# Design review: a nanobody against a 4-fold beta flower protein

The starting design is a 122-residue nanobody that sits across strands and loops of a 4-fold beta flower protein from the Burkholderia cepacia complex. All structures and outcomes here are computed, not measured in an assay.

Target sequence: MLALYQKNGAVYAWLDETSGRILDLRGKNLAFVDGDSVYGWNGRHIGWWQDGHIRDQNGAVAMFTDAASNLGVVAPVKAVRPVQPIKSIAPIRPVKSVKPIRPVRQLSWAAKMPF

Starting nanobody: QVQLVESGGGLVQAGGSLRLSCAASGLTSRNYGFGWFRQAPGKEREFVAAISFLGLPKYADSVKGRFTISRDNSKNTQYLQMNSLKPEDTAVYYCAANERTISTSASEVEYWGQGTQVTVSS

Co-folded model of the target and the binder:
């Protein structure tokens, strides 16, 4: 899985590259990627996937992978990666909410994590 | 009905560059992975590169550092930029598509293009 790093350089979550699931450090299901968007397992639209990173609903950078580009912010020194967890069973995919209008990209970090 | 149409093949001198394109139509979702395989005469079709539905690339060892795969989701098109071409790269190049990701095994590919010839002369 790919690490999702936060502003301070610590790993916040794991991205499962084959399913598009986002898992916490204990392997619990947090969210999933569908196209250019990030959804919660309740079906709510909660963020944007682009260029190897996640932006919040304001267009600010929330977290990034090693494959990230076009962040528009200075990337931190990355902390030591924790051991990858055993993945929880994938939930049934929900009915997704209507996708909002994509925000203008901001050159800033998100004020809080979108999930 | 999914259709894949390759373009950009041709004849190029060794050390040269080509850019292949593959336009996809009839896709039922946004969650397709794309890739390229190639086949030289008398050889099996072999994996070249793939780009997942997340936009994450994967390459065969023989092309790493020389080839770059990319995608433009607004056009349902993927691209293969081929630099530092060698005579050994001569083959028919096939566009491939699958739900989410492309396996390195040709037998797992759901959809194929008809292929485009790339010939690298010394």

Numbering runs sequentially along each chain, not by an antibody scheme. In CDR2, binder Leu54 rests on target Leu15, Glu17, Val33 and Trp49, and its backbone hydrogen-bonds to that tryptophan. Binder Phe53 and Leu56 lie against target Gly20 and Glu17, respectively. In CDR1, Asn31 hydrogen-bonds to target Asp34 and the Gly35 backbone, while in CDR3, Arg100 sits near the like-charged target Arg93.

Each mutant is built from the current lead, the best binder so far, and compared with it.

## 1. L54P

On this prediction, L54P would make binding much weaker. The mutant has no reliable pose. Proline shortens the side chain that meets target Leu15, Val33 and Trp49 and restricts the backbone, either of which may be costly in this setting.

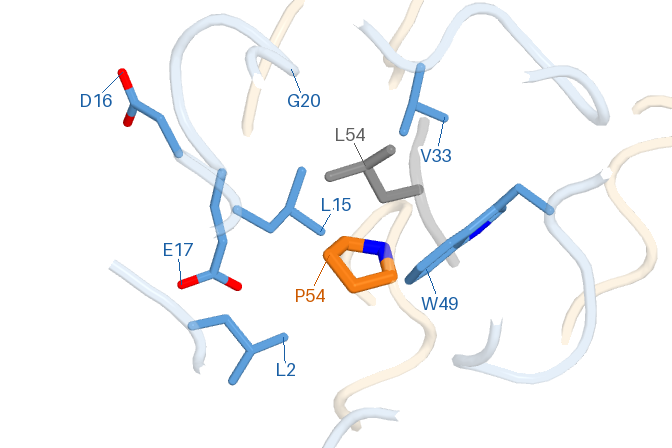
L54P beside target Leu15, Val33 and Trp49, with the old side chain gray, the new one orange and target residues blue. These views use one predicted model apiece and draw its polar contacts as dashes; some don't hold up in repeat predictions, and the text doesn't count them.

## 2. N31K/L56K/R100H

The N31K/L56K/R100H mutant is predicted to bind far less strongly than the current lead. It cannot be placed with confidence. Lysines replace both the hydrogen-bond partner of target Asp34 and the leucine against target Glu17, so adding positive charge near acids is apparently not enough.

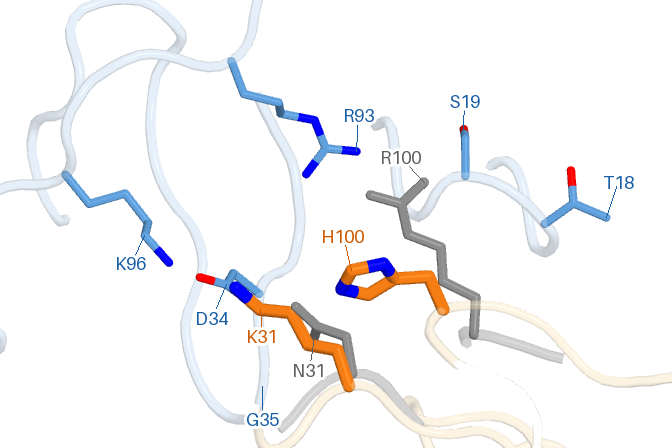
R100H and N31K laid onto the earlier pose, near target Asp34, Gly35 and Arg93.

## 3. L54I

Introducing L54I sharply lowers the binder's predicted affinity. No dependable pose remains. Isoleucine is as hydrophobic as leucine but branches nearer the backbone, which suggests that shape matters against target Leu15, Val33 and Trp49.

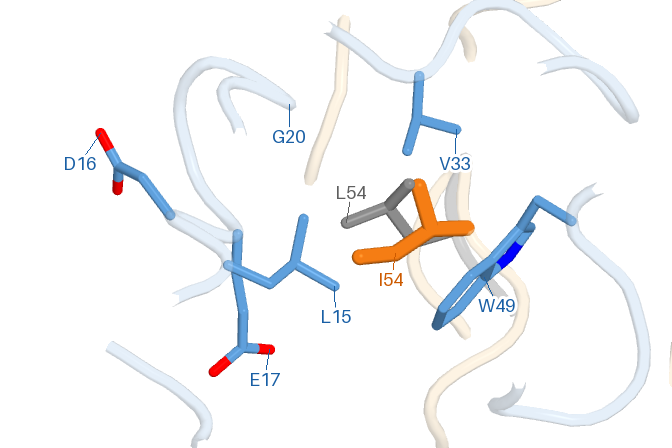
L54I among target Leu15, Glu17, Val33 and Trp49.

## 4. R30D/L56I/R100Y

With R30D/L56I/R100Y built in, the binder is expected to be a tighter partner. Binder Tyr100 lies against target Thr18 and Ser19, replacing an arginine that target Arg93 probably repels. Binder Ile56 meets target Ala67 instead of Glu17, while binder Asp30, like the arginine before it, only grazes target Gly35.

Target Glu17 trades contact with binder Leu54 for Phe53 and Thr101, and Phe53 also reaches target Val33. Charge relief and broader packing may explain the gain, though no swap is isolated. All three carry forward.

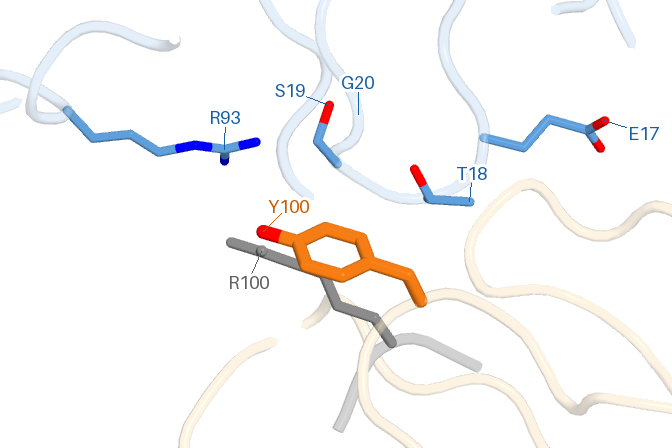
R100Y near target Thr18, Ser19 and Arg93.

## 5. N31R/L54I

Given N31R/L54I, the modelled binder engages the target far less readily. Its placement is uncertain. Isoleucine repeats an unfavorable swap, and arginine may be too long to reproduce the hydrogen bonds from binder Asn31 to target Asp34 and Gly35.

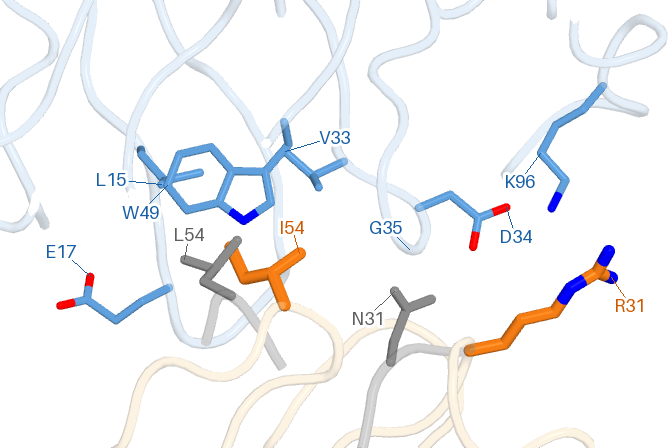
L54I and N31R with target Leu15, Asp34, Gly35 and Trp49.

## 6. I56M/Y100T

Carrying I56M/Y100T, the binder is predicted to bind much worse than the current lead. No clear pose emerges. Threonine may be too small to cover target Thr18 and Ser19 as tyrosine does, and flexible methionine may sit less well on target Ala67.

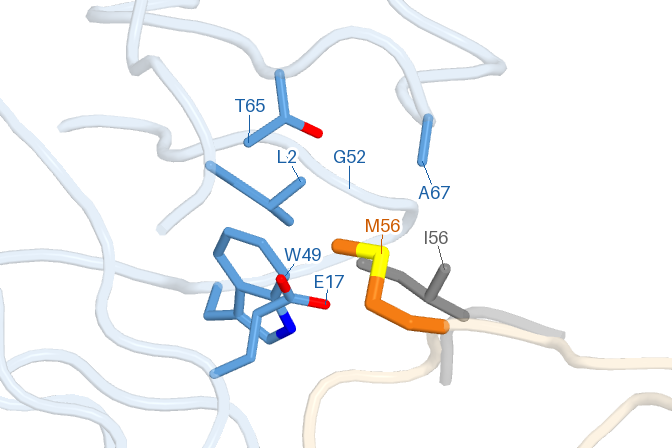
I56M near target Leu2, Trp49 and Ala67.

## 7. D30S/N31L

By this calculation, D30S/N31L would weaken binding greatly. The mutant lacks a trustworthy pose. Binder Asp30 makes little contact, so the likelier cause is Leu31, whose side chain cannot hydrogen-bond to target Asp34 or Gly35.

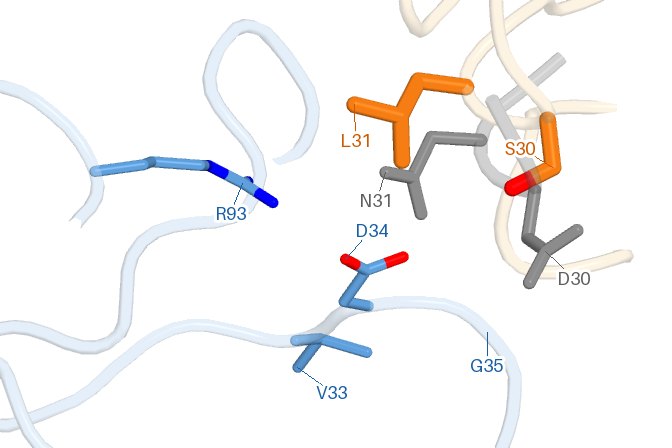
N31L and D30S beside target Asp34 and Gly35.

## 8. D30S/I56L/T101Y

In the model, the D30S/I56L/T101Y mutant binds far less strongly than the current lead. Binder Ser30 gains a hydrogen bond to target Asp34, binder residue 56 moves from target Ala67 to Trp49, and binder residue 101 from target Glu17 to Thr18. Binder Phe53 also leaves target Glu17. These exchanges do not readily explain so large a drop.

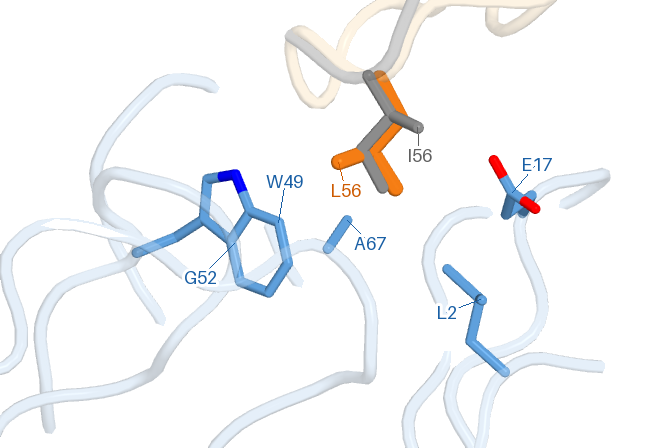
I56L near target Glu17, Trp49 and Ala67.

## 9. D30Y/N31D/Y100R

Introducing D30Y/N31D/Y100R cuts the computed affinity steeply. Binder Tyr30 and Asp31 hold no lasting contact, and Arg100 only brushes target Thr18 and Ser19. Binder Ile56 gains target Leu2, but binder Phe53 and Thr101 lose packing. Repulsion is plausible, since the swaps put an acid near target Asp34 and a base near target Arg93.

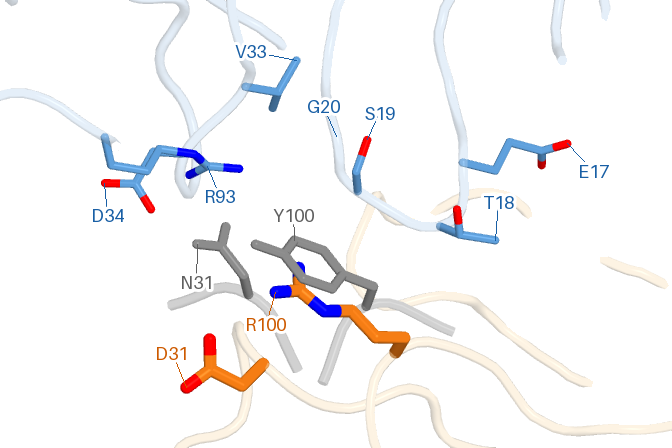
Y100R and N31D with target Thr18, Ser19, Asp34 and Arg93.

## 10. N31G

If N31G is engineered into this lead, the target is expected to find it a much looser partner. The pose becomes unreliable. Glycine removes the side chain that bonds to target Asp34, a link on which this lead appears to depend.

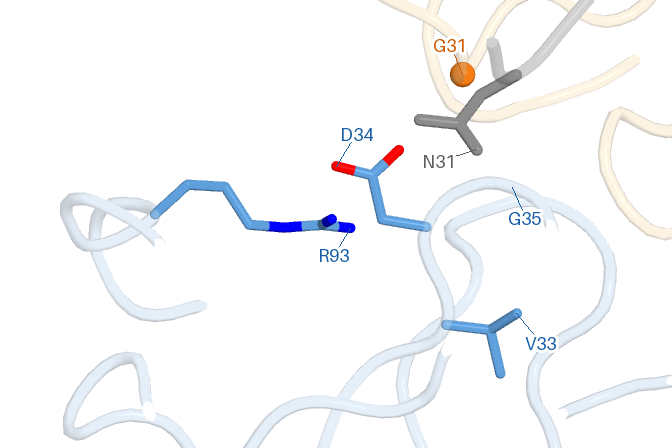
N31G beside target Val33, Asp34 and Gly35.

## 11. D30Q/F53H/Y100N

With D30Q/F53H/Y100N, the binder is predicted to bind far less readily. It finds no convincing placement. Smaller, more polar residues replace binder Phe53 and Tyr100, probably eroding the packing along target Glu17 to Gly20.

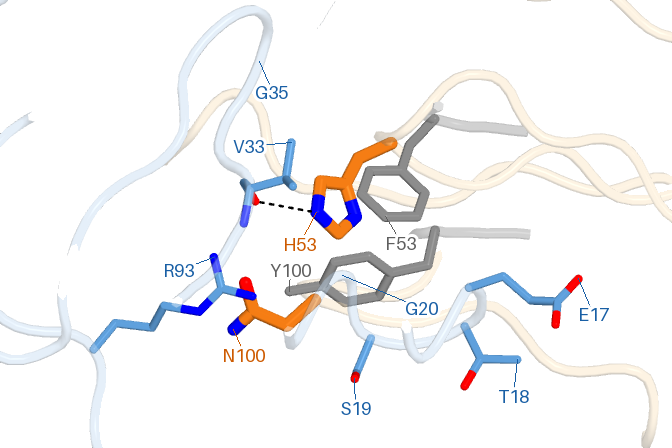
F53H and Y100N along target Glu17, Thr18, Ser19 and Gly20.

## 12. N31E/F53L

Carrying N31E/F53L, the modelled binder fares much worse than the current lead. Its pose is unresolved. Binder Glu31 may repel target Asp34, while leucine lacks the broad ring that covers target Glu17, Gly20 and Val33.

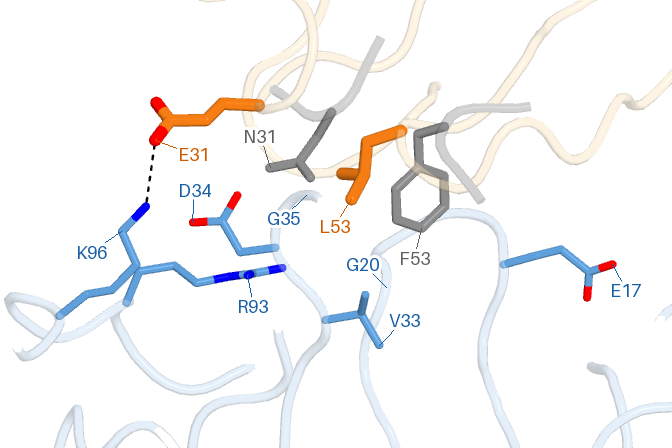
N31E and F53L near target Gly20, Val33 and Asp34.

## 13. L54V/Y100P

On this prediction, L54V/Y100P would leave binding far weaker. The mutant cannot be positioned reliably. Valine shares isoleucine's early branching and may fit poorly by target Leu15 and Trp49, while proline removes the aromatic ring from target Thr18 and Ser19.

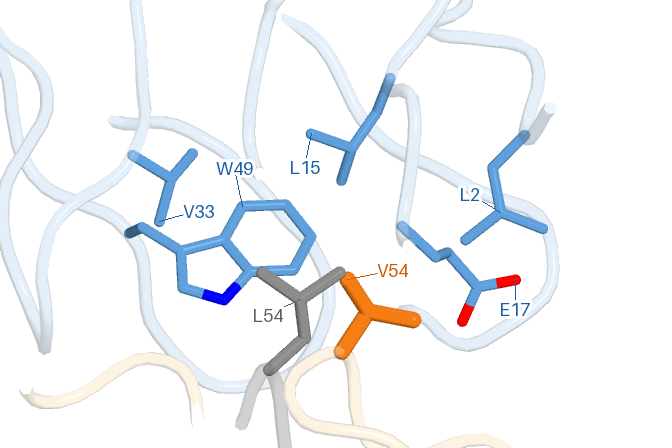
L54V among target Leu15, Val33 and Trp49.

## 14. L54P/E99K

The L54P/E99K mutant is computed to bind more strongly than the current lead. Where binder Glu99 has no stable contact, Lys99 forms a salt bridge with target Asp34. Binder Pro54 keeps target Leu15 and Trp49 and adds Leu2 and Glu17, giving up Val33 and the backbone hydrogen bond to Trp49.

The backbone of binder Asp30 now bonds to that tryptophan, and the residue rests against target Asp36 despite their like charges. Binder Asn31 loses its bond to target Gly35. Since L54P alone harms the starting design, the salt bridge or the earlier swaps may be what accommodates it. Both swaps carry forward.

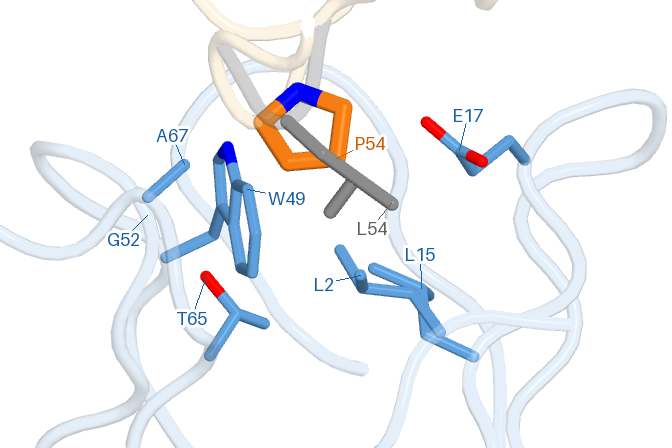
L54P near target Leu2, Leu15, Glu17 and Trp49, with the old binder laid onto the new pose.

## 15. D30Q/F53H/Y100F

Introducing D30Q/F53H/Y100F greatly lowers predicted affinity. No firm pose results. In the current lead, binder Tyr100 hydrogen-bonds to target Arg93 and the Val33 backbone, and binder Phe53 spans target Leu15, Glu17, Gly20, Val33 and Trp49. Losing the tyrosine hydroxyl and putting histidine on that largely nonpolar patch could both hurt.

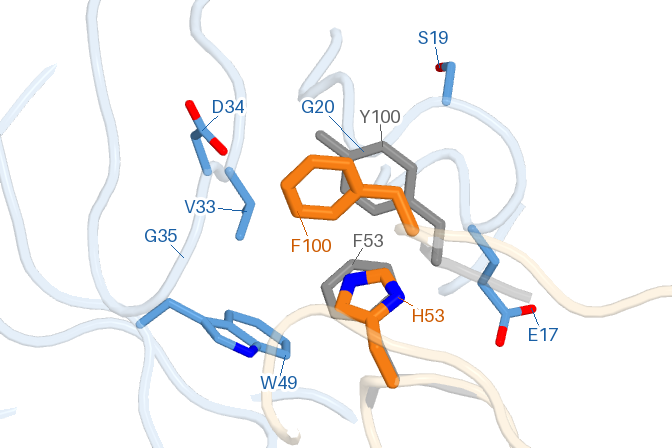
Y100F and F53H laid onto the earlier pose, near target Ser19, Gly20, Val33 and Trp49.

## 16. P54Y

With P54Y built in, the binder is expected to be a much looser partner. Binder Tyr54 touches the same target residues as proline, and binder Asn31 and Phe53 gain contacts around target Gly35. However, binder Asp30 loses target Asp36 and its backbone bond to target Trp49. The larger ring may shift how CDR1 sits.

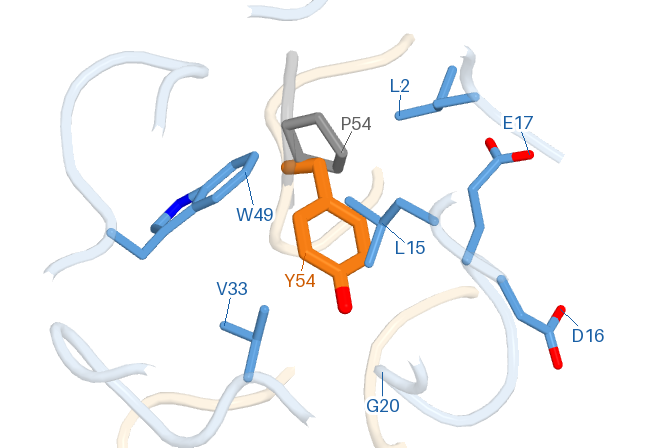
P54Y among target Leu2, Leu15, Glu17 and Trp49.

## 17. N31G

Given N31G, the binder is now predicted to bind more readily. Where binder Asn31 merely leans on target Gly35, Gly31 makes a backbone-to-backbone hydrogen bond with it. Binder Thr28 also reaches target Asp36, and framework Asn73 hydrogen-bonds to target Asp51.

The background differs from that of mutant 10 only by L54P/E99K. With binder Lys99 holding target Asp34, the asparagine is probably dispensable, and glycine may let the loop settle closer. The swap carries forward.

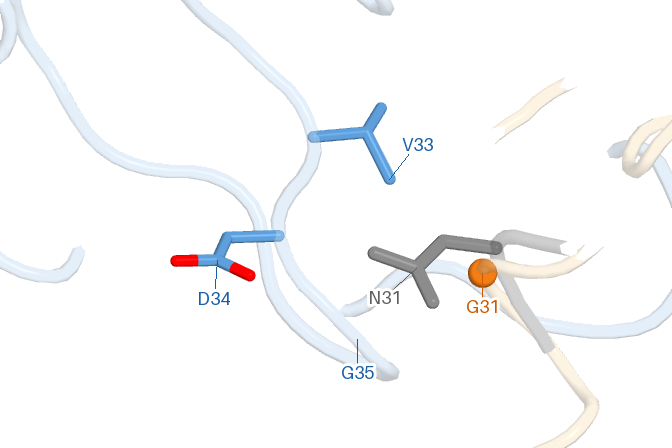
N31G beside target Val33, Asp34 and Gly35.

## 18. D30E/F53L/G55D

Carrying D30E/F53L/G55D, the binder is computed to bind far worse than the current lead. Its placement is again doubtful. Leucine may underfill the space of binder Phe53, binder Asp55 adds charge beside target Ala67, and binder Glu30 lengthens an acid already near target Asp51.

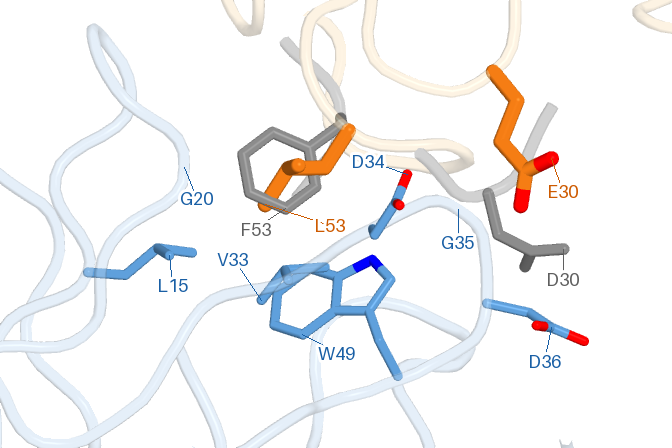
F53L and D30E near target Leu15, Val33, Asp36 and Trp49.

## 19. S52F/G55S

By this prediction, S52F/G55S would make binding much weaker. The mutant has no credible pose. Phenylalanine cannot replace the hydrogen bond from binder Ser52 to target Glu17, and both swaps add bulk that may crowd CDR2.

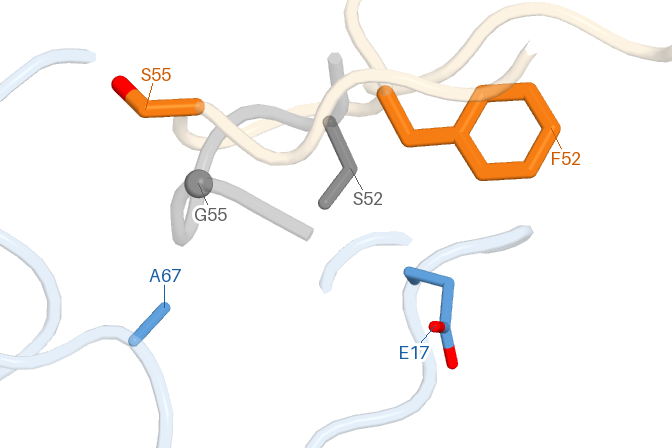
S52F and G55S beside target Glu17 and Ala67.

## What this target wants

The best design is mutant 17, which carries R30D/N31G/L54P/L56I/E99K/R100Y. It is predicted to bind far better than the start, with a confidently modelled interface.

Final nanobody: QVQLVESGGGLVQAGGSLRLSCAASGLTSDGYGFGWFRQAPGKEREFVAAISFPGIPKYADSVKGRFTISRDNSKNTQYLQMNSLKPEDTAVYYCAANKYTISTSASEVEYWGQGTQVTVSS

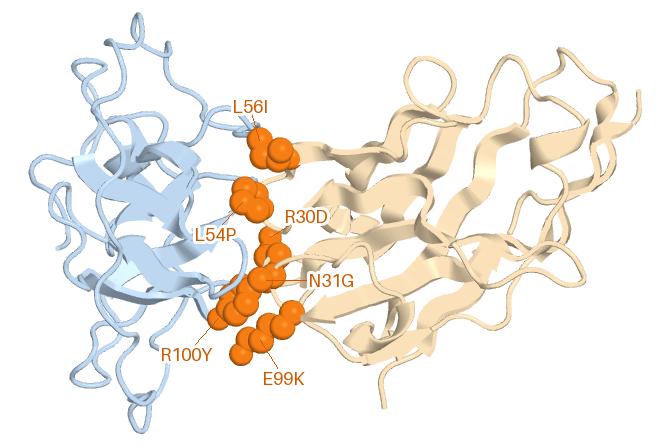
The final complex, with the target pale blue, the binder pale orange and side chains that differ from the start as orange spheres.

The predictions favor a hydrophobic CDR2, with binder Phe53 and a compact Pro54 over target Leu15 and Trp49. Beside them, binder Ile56 covers target Leu2 and Ala67, and a small, polar Ser52 bonds to target Glu17. In CDR3 they favor a positive Lys99 opposite target Asp34, and Tyr100, which lies along target Thr18 to Gly20 and hydrogen-bonds to target Val33 and Arg93. CDR1 contributes through its backbone, with binder Asp30 bonding to target Trp49 and binder Gly31 to target Gly35.

They disfavor isoleucine or tyrosine at binder position 54. Combined swaps also argue, less directly, against replacing Phe53 or Tyr100, placing arginine near target Arg93, or enlarging binder positions 52 and 55. Binder Pro54 and Gly31 are favored only in designs that also carry Lys99, so the predictions support keeping Asn31 until another residue engages target Asp34.